Nanobody variants against Thermotoga maritima glucokinase

Target, glucokinase (glk): MPKLKLIGVDLGGTTFSVGLVSEDGKILKKVTRDTLVENGKEDVIRRIAETILEVSDGEEAPYVGIGSPGSIDRENGIVRFSPNFPDWHNVPLTDELAKRTGKKVFLENDANAFVLGEKWFGAGRGHDHIVALTLGTGIGGGVVTHGYLLTGRDGIGAELGHVVVEPNGPMCNCGTRGCLEAVASATAIRRFLREGYKKYHSSLVYKLAGSPEKADAKHLFDAARQGDRFALMIRDRVVDALARAVAGYIHIFNPEIVIIGGGISRAGEILFGPLREKVVDYIMPSFVGTYEVVASPLVEDAGILGAASIIKERIGG

Starting binder, a 123-residue nanobody: EVQLVESGGGLVQPGGSLRLSCAASKFDFRFYDMYWVRQAPGKGLEWVSDISMDSEYTEYPDSVKGRFTISRDNAKNTLYLQMNSLRPEDTAVYYCARDETDWETGIYTFDVRGQGTLVTVSS

This is the structural model for those sequences.
Amino acid sequence: MPKLKLIGVDLGGTTFSVGLVSEDGKILKKVTRDTLVENGKEDVIRRIAETILEVSDGEEAPYVGIGSPGSIDRENGIVRFSPNFPDWHNVPLTDELAKRTGKKVFLENDANAFVLGEKWFGAGRGHDHIVALTLGTGIGGGVVTHGYLLTGRDGIGAELGHVVVEPNGPMCNCGTRGCLEAVASATAIRRFLREGYKKYHSSLVYKLAGSPEKADAKHLFDAARQGDRFALMIRDRVVDALARAVAGYIHIFNPEIVIIGGGISRAGEILFGPLREKVVDYIMPSFVGTYEVVASPLVEDAGILGAASIIKERIGG
Amino acid sequence: EVQLVESGGGLVQPGGSLRLSCAASKFDFRFYDMYWVRQAPGKGLEWVSDISMDSEYTEYPDSVKGRFTISRDNAKNTLYLQMNSLRPEDTAVYYCARDETDWETGIYTFDVRGQGTLVTVSS
């Protein structure tokens, strides 16, 4: 069997990473660079292209998959706009990279790339009906149904992080209140911990962090495992928000598996145990036993693997 | 929108007692610290008490400490203020407020509050 190498580009506002990936999902070489958005889009594109050529030097890797934040036109390989790249307006990213690298380049939204990474390399392997969430600075989501990525009419479907789970709840950066992202993201957790310090300063969370400014989800879940009351209150809020959202996805998509990745998913059973229990409270009885809720196995390399999986999706299909 | 409905105000003699209630709806009461604030005639809003989500932390200014007790019942979505040893200077409209800390400044705002209940303390 021919063993093509895949190139995955994980494009972010602060850094980008380029990986050379085997067909079975092993990262063979990885290079990370500062994005340096302030230098302008031509500099960013040039530096991505140079890094692609560096990573693939001496290798049979004719294809590149790139996951990008923001709104994209995947058919034409265009980034319409992104909050991470304020001066990017309808950038023909795949064409620009193809010119500089001589490779065929495919583009997908970063959250959709995540679910594709799970489908091809992660816990979604062998499943045709997948819901995936990544719990990071924000909450991204993606859906595979009948084996195909769900994109919606305009290619912007599956904004799973923006379902409302807390009516009149915390303000979300999207301009609404009570989105899943506003309650269960790493950013939301840091905000709750910072806001809580005045009243909850004796919480173990702050001892573990050393200051309220440094308190984050890791400190929250470490304290919760030790029975800290404040940590458990915030954990319960996060779990309830996730359970409401996941129950909605189960009802709408009837998935075989719900995969939760991102830094928060490293919490383990202090998060996943209560989450699995709480989901049952919010679903119709006919859905009990029809799905699994699992942590993503792709952890630190999910971005590169997600980007590489775009190649498998577009060529395989 | 958030709904907070105060009750229990009235006319009382100095030294008397009142218990205020606040019924909360249309948000998840369990996850919010709650406040009592008051506005005396011709004055601005004055913080009276606050209580944490789990009732483990309560706080009072010196003007009411020892006389007022805040409590909550998360199962009933209700906030309470027990006011004892009332004085004429406690005369005010009392409001129940949800914590709306500005994440950029750390300044508390009381913009999410009910219509209030009037407490009058006079001979």
């Amino acid at each position: 069997m021919p063993k093509l190498k895949l190139i995955g580009v994980d494009l972010g506002g602060t850094t980008f990473s380029v990986g050379l990936v085997s067909e079975d999902g092993k990262i063979l070489k990885k290079v990370t660079r500062d994005t340096l958005v302030e230098n302008g889009k031509e500099d960013v594109i040039r530096r991505i292209a140079e890094t692609i050529l560096e990573v693939s030097d001496g290798e049979e890797a004719p294809y590149v998959g790139i996951g990008s934040p923001g709104s994209i036109d995947r058919e034409n390989g265009i980034v319409r706009f992104s909050p991470n790249f304020p001066d990017w307006h309808n950038v023909p990213l795949t064409d620009e990279l193809a010119k500089r690298t001589g490779k065929k380049v495919f583009l997908e939204n970063d959250a959709n790339a995540f679910v594709l990474g799970e489908k091809w390399f992660g816990a979604g392997r062998g499943h045709d009906h997948i819901v995936a969430l990544t719990l990071g600075t924000g909450i991204g989501g993606g859906v595979v149904t009948h084996g195909y990525l769900l994109t919606g009419r305009d290619g912007i479907g599956a904004e799973l992080g923006h379902v409302v789970v807390e009516p009149n709840g915390p303000m979300c950066n999207c301009g609404t209140r009570g989105c899943l992202e506003a309650v269960a993201s790493a950013t939301a957790i840091r905000r709750f911990l910072r806001e809580g310090y005045k009243k909850y300063h004796s919480s173990l969370v702050y001892k573990l962090a050393g200051s309220p400014e440094k308190a984050d989800a890791k400190h929250l879940f470490d304290a919760a495992r030790q029975g800290d009351r404040f940590a458990l209150m915030i954990r319960d809020r996060v779990v309830d928000a996730l359970a409401r959202a996941v129950a909605g996805y189960i009802h709408i998509f009837n998935p075989e598996i719900v995969i939760i990745g991102g830094g928060i998913s490293r919490a383990g059973e202090i998060l996943f145990g209560p989450l699995r229990e709480k989901v049952v409270d919010y679903i119709m009885p006919s859905f009990v036993g029809t799905y699994e809720v699992v942590a993503s196995p792709l952890v630190e390399d999910a971005g590169i693997l997600g980007a590489a999986s775009i190649i498998k999706e577009r060529i395989g299909g | 929108e958030v709904q907070l409905v105060e009750s229990g105000g009235g006319l009382v003699q100095p030294g008397g007692s009142l218990r205020l209630s606040c019924a909360a709806s249309k948000f998840d009461f369990r996850f919010y610290d709650m406040y009592w604030v008051r506005q005396a005639p011709g004055k601005g809003l004055e913080w009276v008490s606050d209580i944490s989500m789990d009732s483990e932390y309560t706080e009072y200014p010196d003007s009411v400490k020892g006389r007022f007790t805040i409590s909550r019942d998360n199962a009933k979505n209700t906030l309470y203020l027990q006011m004892n040893s009332l004085r004429p200077e406690d005369t005010a409209v009392y409001y129940c407020a949800r914590d709306e800390t500005d994440w950029e400044t750390g300044i508390y705002t009381f913009d999410v509050r009910g219509q209030g209940t009037l407490v009058t303390v006079s001979s």

The site comprised two helical stretches of the target, R191 to Y200 and R229 to R244, and loop residues around E166 and N168. At the start, the binder's CDR1 reached from that loop across both helices, CDR2 lay by target K199, Y200, R229 and M233, and CDR3 met target N168, R191 and K198. Numbering ran sequentially along each chain and followed no antibody scheme.

All structures and binding changes were computed predictions, with nothing measured in the lab. Each step made one or more swaps in the template, the best design up to that point, and was compared with it.

In step 1, the D54Q, W103D variant was predicted to bind far less tightly than the starting template. Binder D54 in CDR2 had formed a salt bridge with target R229 and touched M233, while W103 in CDR3 had rested against target R191. The variant could not be placed reliably on the target. Losing either the charge pair or the aromatic surface could have been responsible, and neither swap was kept.

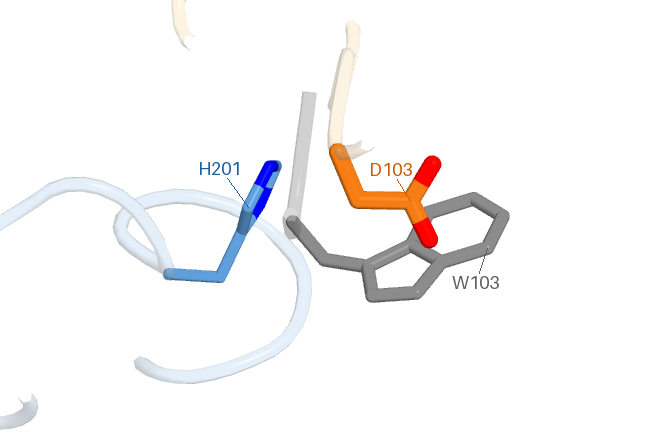
W103D near target H201, with the old binder laid onto the new pose, the old side chain gray, the new one orange and the target blue. Throughout, dashed lines are the polar contacts of just the one model drawn; the text follows the consensus of the predictions, so the two can differ.

In step 2, the K26S, W103E mutant was expected to bind more avidly, and it became the template. Position 26 in CDR1 kept its hydrogen bond to target N168, which used the binder's backbone and so did not need a lysine. E103 only grazed target R191, and binder T101 gained contact with target E195. An acid may have suited this largely basic helix, although the gain could not be assigned to either swap alone.

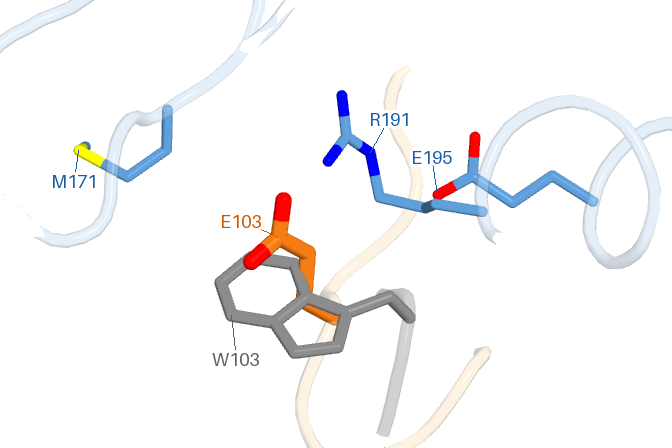
W103E with target M171, R191 and E195.

In step 3, F31Q greatly weakened predicted binding and was dropped. Binder F31 in CDR1 had lain against target R237 and made a backbone hydrogen bond to it. With glutamine, no dependable arrangement of the complex emerged. An aromatic ring offers a broad face to an arginine side chain, which a flexible polar amide probably could not replace.

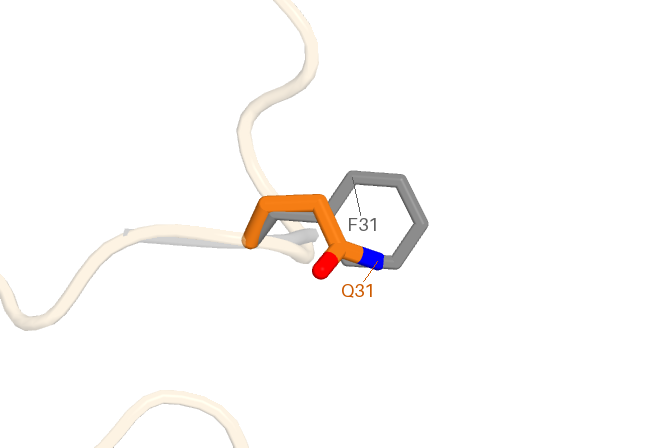
F31Q, with the old binder laid onto the new pose and no target residue close enough to draw.

In step 4, the I107S variant was modelled as binding about as tightly as the template, which stayed in place. Neither side chain at this CDR3 position touched the target consistently. Elsewhere, binder Y57 shifted from target K199 to Y200, and the binder lost the F31 backbone bond and the T101 contact, apparently at little net cost.

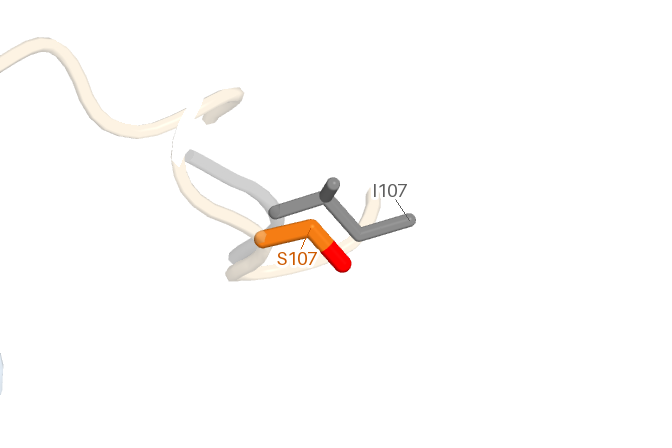
I107S, with no target residue close enough to draw.

In step 5, the I107E mutant was expected to bind more strongly and was carried forward. The glutamate had no consistent partner either. Binder F31 gained contact with target D240, while binder M53 lost its hold on target Y200, so the contacts did not clearly explain the gain. Since serine had made no difference, the added negative charge may have mattered, perhaps through longer-range attraction to target K198 and K199.

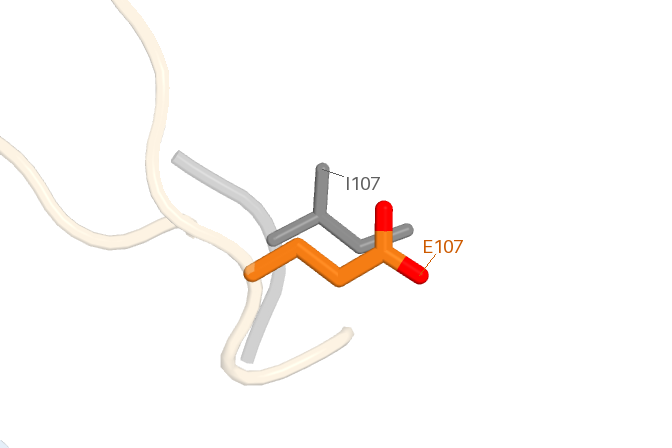
I107E, with no target residue close enough to draw.

In step 6, D28H, Y32R and T101Y together left predicted binding about unchanged and were not adopted. Binder D28 in CDR1 had paired with target R244 but sat near the like-charged D240; histidine instead lay against target E166, P167 and R244. Binder Y32 had hydrogen-bonded to target E166 and R237, whereas arginine lost both bonds and put a positive charge beside R237. In CDR3, Y101 touched target E195 as threonine had, and binder G106 and E107 engaged target K198. Gains and losses may have cancelled.

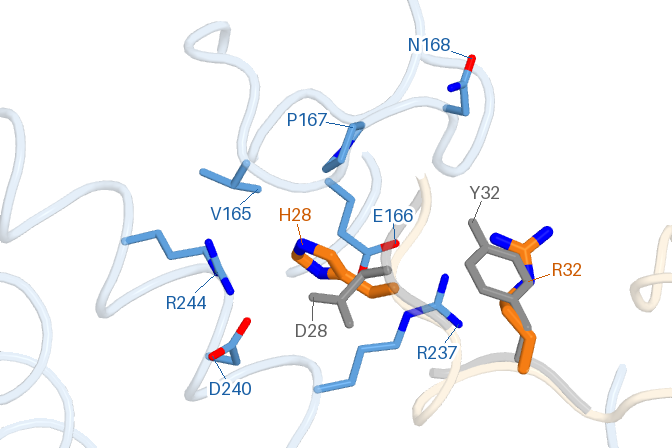
D28H and Y32R with target V165, E166, P167, N168, R237, D240 and R244.

In step 7, the D28L, E56G, T101Y variant was predicted to bind more tightly and became the template. Leucine gave up the salt bridge to target R244 and the repulsion from D240, settling against E166, P167 and R244. Glycine removed the contact between CDR2 position 56 and target R229, and Y101 again met target E195. A nonpolar side chain at 28 plausibly suited the proline and the carbon stems of its charged neighbours. Unlike step 6, this one also preserved binder Y32, but no single swap could be credited.

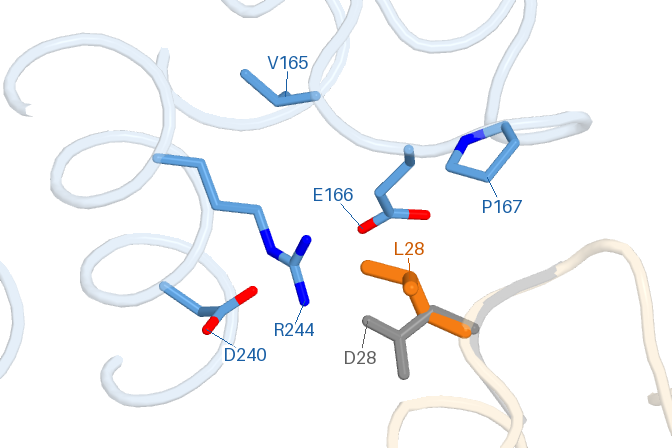
D28L with target V165, E166, P167, D240 and R244.

In step 8, the S26Q, F31Y mutant was expected to bind much as the template did and was set aside. Binder Q26 kept the backbone bond to target N168. Y31 stayed against target R237 and hydrogen-bonded to both it and D240, while binder R30 lost its salt bridge to D240. The ring seemed to do the same job as before, with no evident net benefit from the hydroxyl.

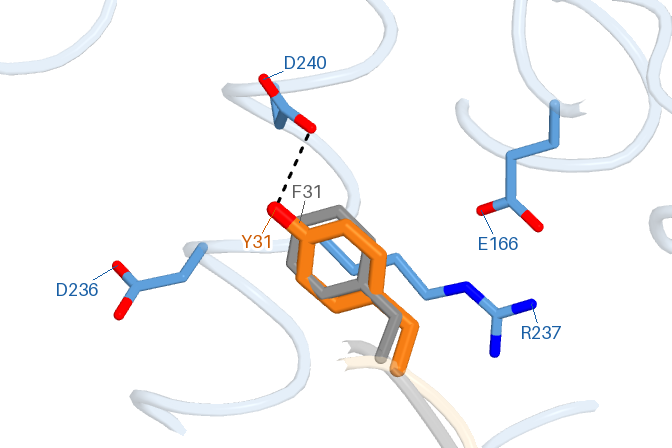
F31Y with target E166, D236, R237 and D240.

In step 9, F31Q, now made in the newer template, again sharply weakened computed binding and was discarded. The phenylalanine had by then covered target D236, R237 and D240, and without it the binder's position became uncertain. The intervening gains had apparently not made the ring dispensable.

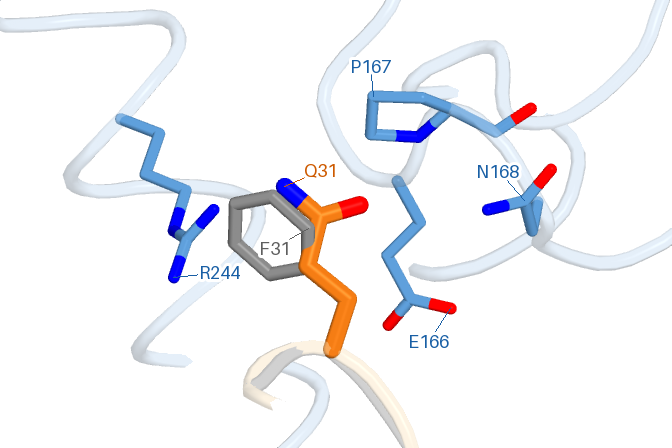
F31Q with target E166, P167, N168 and R244, the old binder laid onto the new pose.

In step 10, the D54S variant was predicted to bind far less tightly, so the template stood. The aspartate had paired with target R229 and touched M233; the serine variant yielded no trustworthy complex. Serine is short and neutral, which suggested that the charge pair had anchored CDR2. Losing D54 might therefore have been enough to explain step 1.

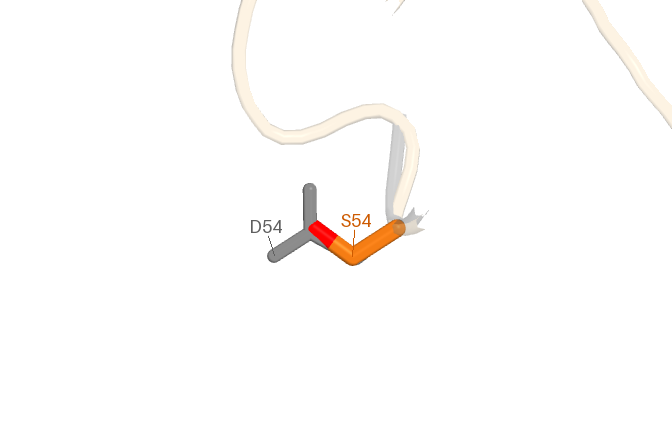
D54S, with the old binder laid onto the new pose and no target residue close enough to draw.

In step 11, F31W with D50E slightly strengthened predicted binding, and both were kept. Tryptophan covered target D236, R237 and D240 as phenylalanine had, and added a backbone hydrogen bond to R237. In CDR2, D50 had formed a salt bridge with target K199, which E50 hardly reached. Binder D99 paired with that lysine instead and Y108 leaned on it, while binder R30 lost its bridge to target D240. The small gain could have come from the larger ring or from the rearrangement around the lysine.

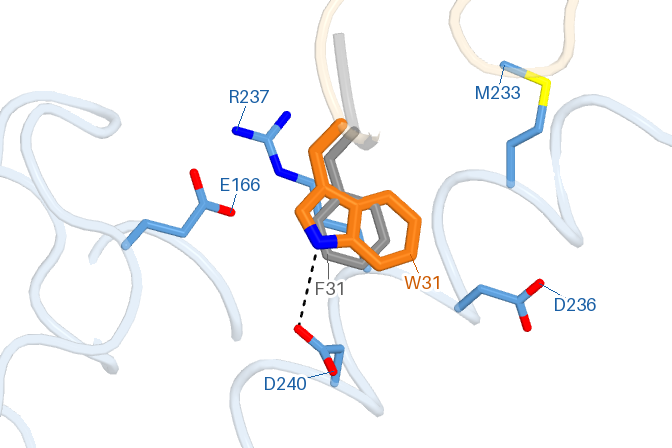
F31W with target E166, M233, D236, R237 and D240.

In step 12, the M53L mutant was expected to bind about as well as the template and was not retained. Both side chains at this CDR2 position rested on target M233, suggesting that similarly sized hydrophobic residues served equally. Binder R30 regained its bridge to target D240, and binder D54 lost touch with target M233.

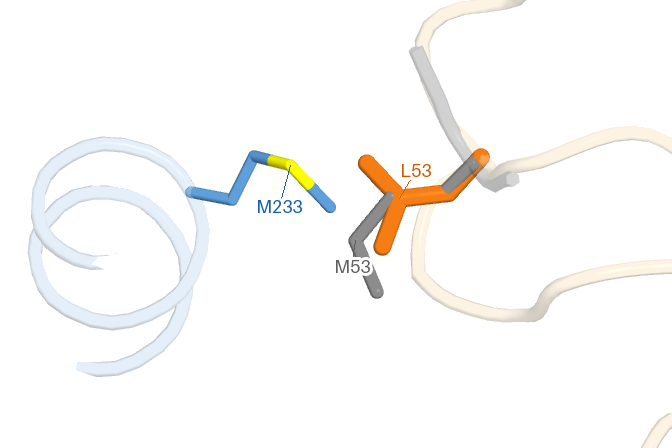
M53L with target M233.

In step 13, the L28Q, S52F variant was modelled as binding far less tightly and was dropped. Glutamine hydrogen-bonded to the backbone of target V165 and still touched E166, but lacked leucine's contacts with P167 and R244. In CDR2, S52 had touched target Y200, and the much bulkier phenylalanine met both K199 and Y200. Despite some new contacts, binder W31, Y32 and E103 lost polar links to target R237, E166 and R194, respectively. Either swap might have shifted the binder enough to disturb them.

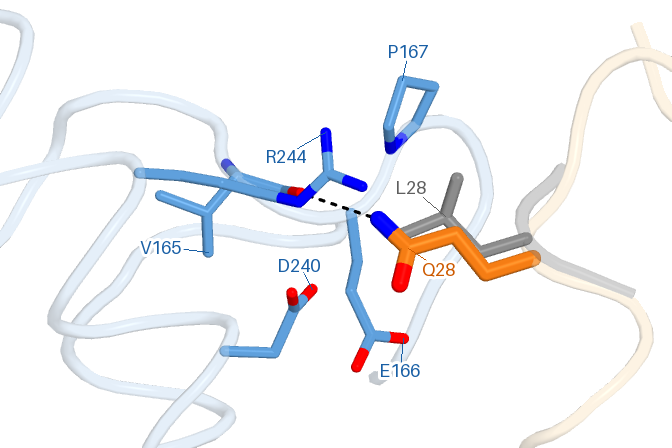
L28Q with target V165, E166, P167, D240 and R244.

In step 14, D54I weakened predicted binding and left the template unchanged. Isoleucine nestled among target Y200, R229, F230 and M233, and binder S52, S55 and Y57 gained contacts nearby, but the salt bridge to R229 was gone. The loss was milder than with serine in the earlier template, so hydrophobic contact may have partly compensated for the missing charge.

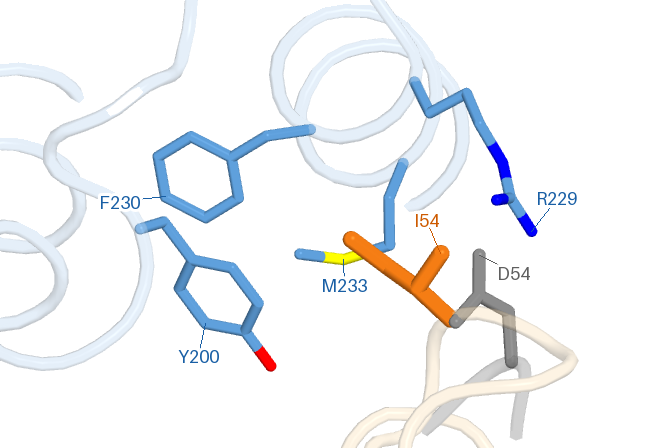
D54I with target Y200, R229, F230 and M233.

The best design was the template from step 11, predicted to bind far more tightly than the start. It carried K26S, D28L, F31W, D50E, E56G, T101Y, W103E and I107E.

Final sequence: EVQLVESGGGLVQPGGSLRLSCAASSFLFRWYDMYWVRQAPGKGLEWVSEISMDSGYTEYPDSVKGRFTISRDNAKNTLYLQMNSLRPEDTAVYYCARDEYDEETGEYTFDVRGQGTLVTVSS

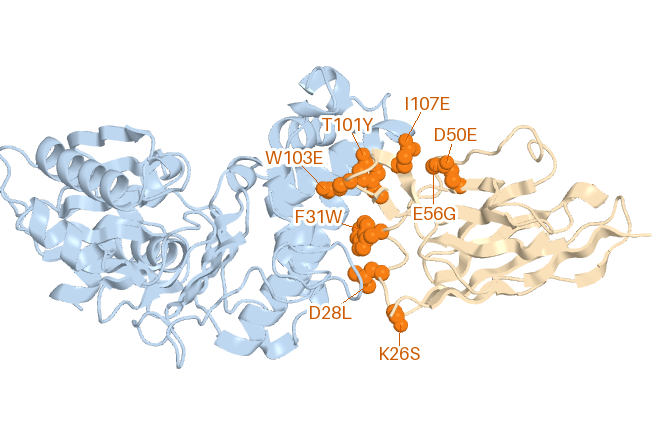
The whole final complex, with the target pale blue, the binder pale orange and the side chains that differ from the start as orange spheres.

The predictions most clearly favored two binder features: an aromatic ring at 31 against target R237, and aspartate at 54 paired with target R229. They also favored glutamate at 107, which paired with target K198 in the final model. Other binder acids lined the same helix, D33 and D99 at target K199 and E103 at target R194, though their individual contributions were not isolated. On the weaker evidence of combined swaps, the preferred binder had leucine at 28 against target P167, a hydrogen-bonding tyrosine at 32 and a small residue at 52. Position 53 accepted methionine or leucine, and position 26 kept its backbone bond with every side chain tried. The changes to avoid were glutamine at 31, a neutral residue at 54 even when it touched more of the target, and L28Q combined with S52F.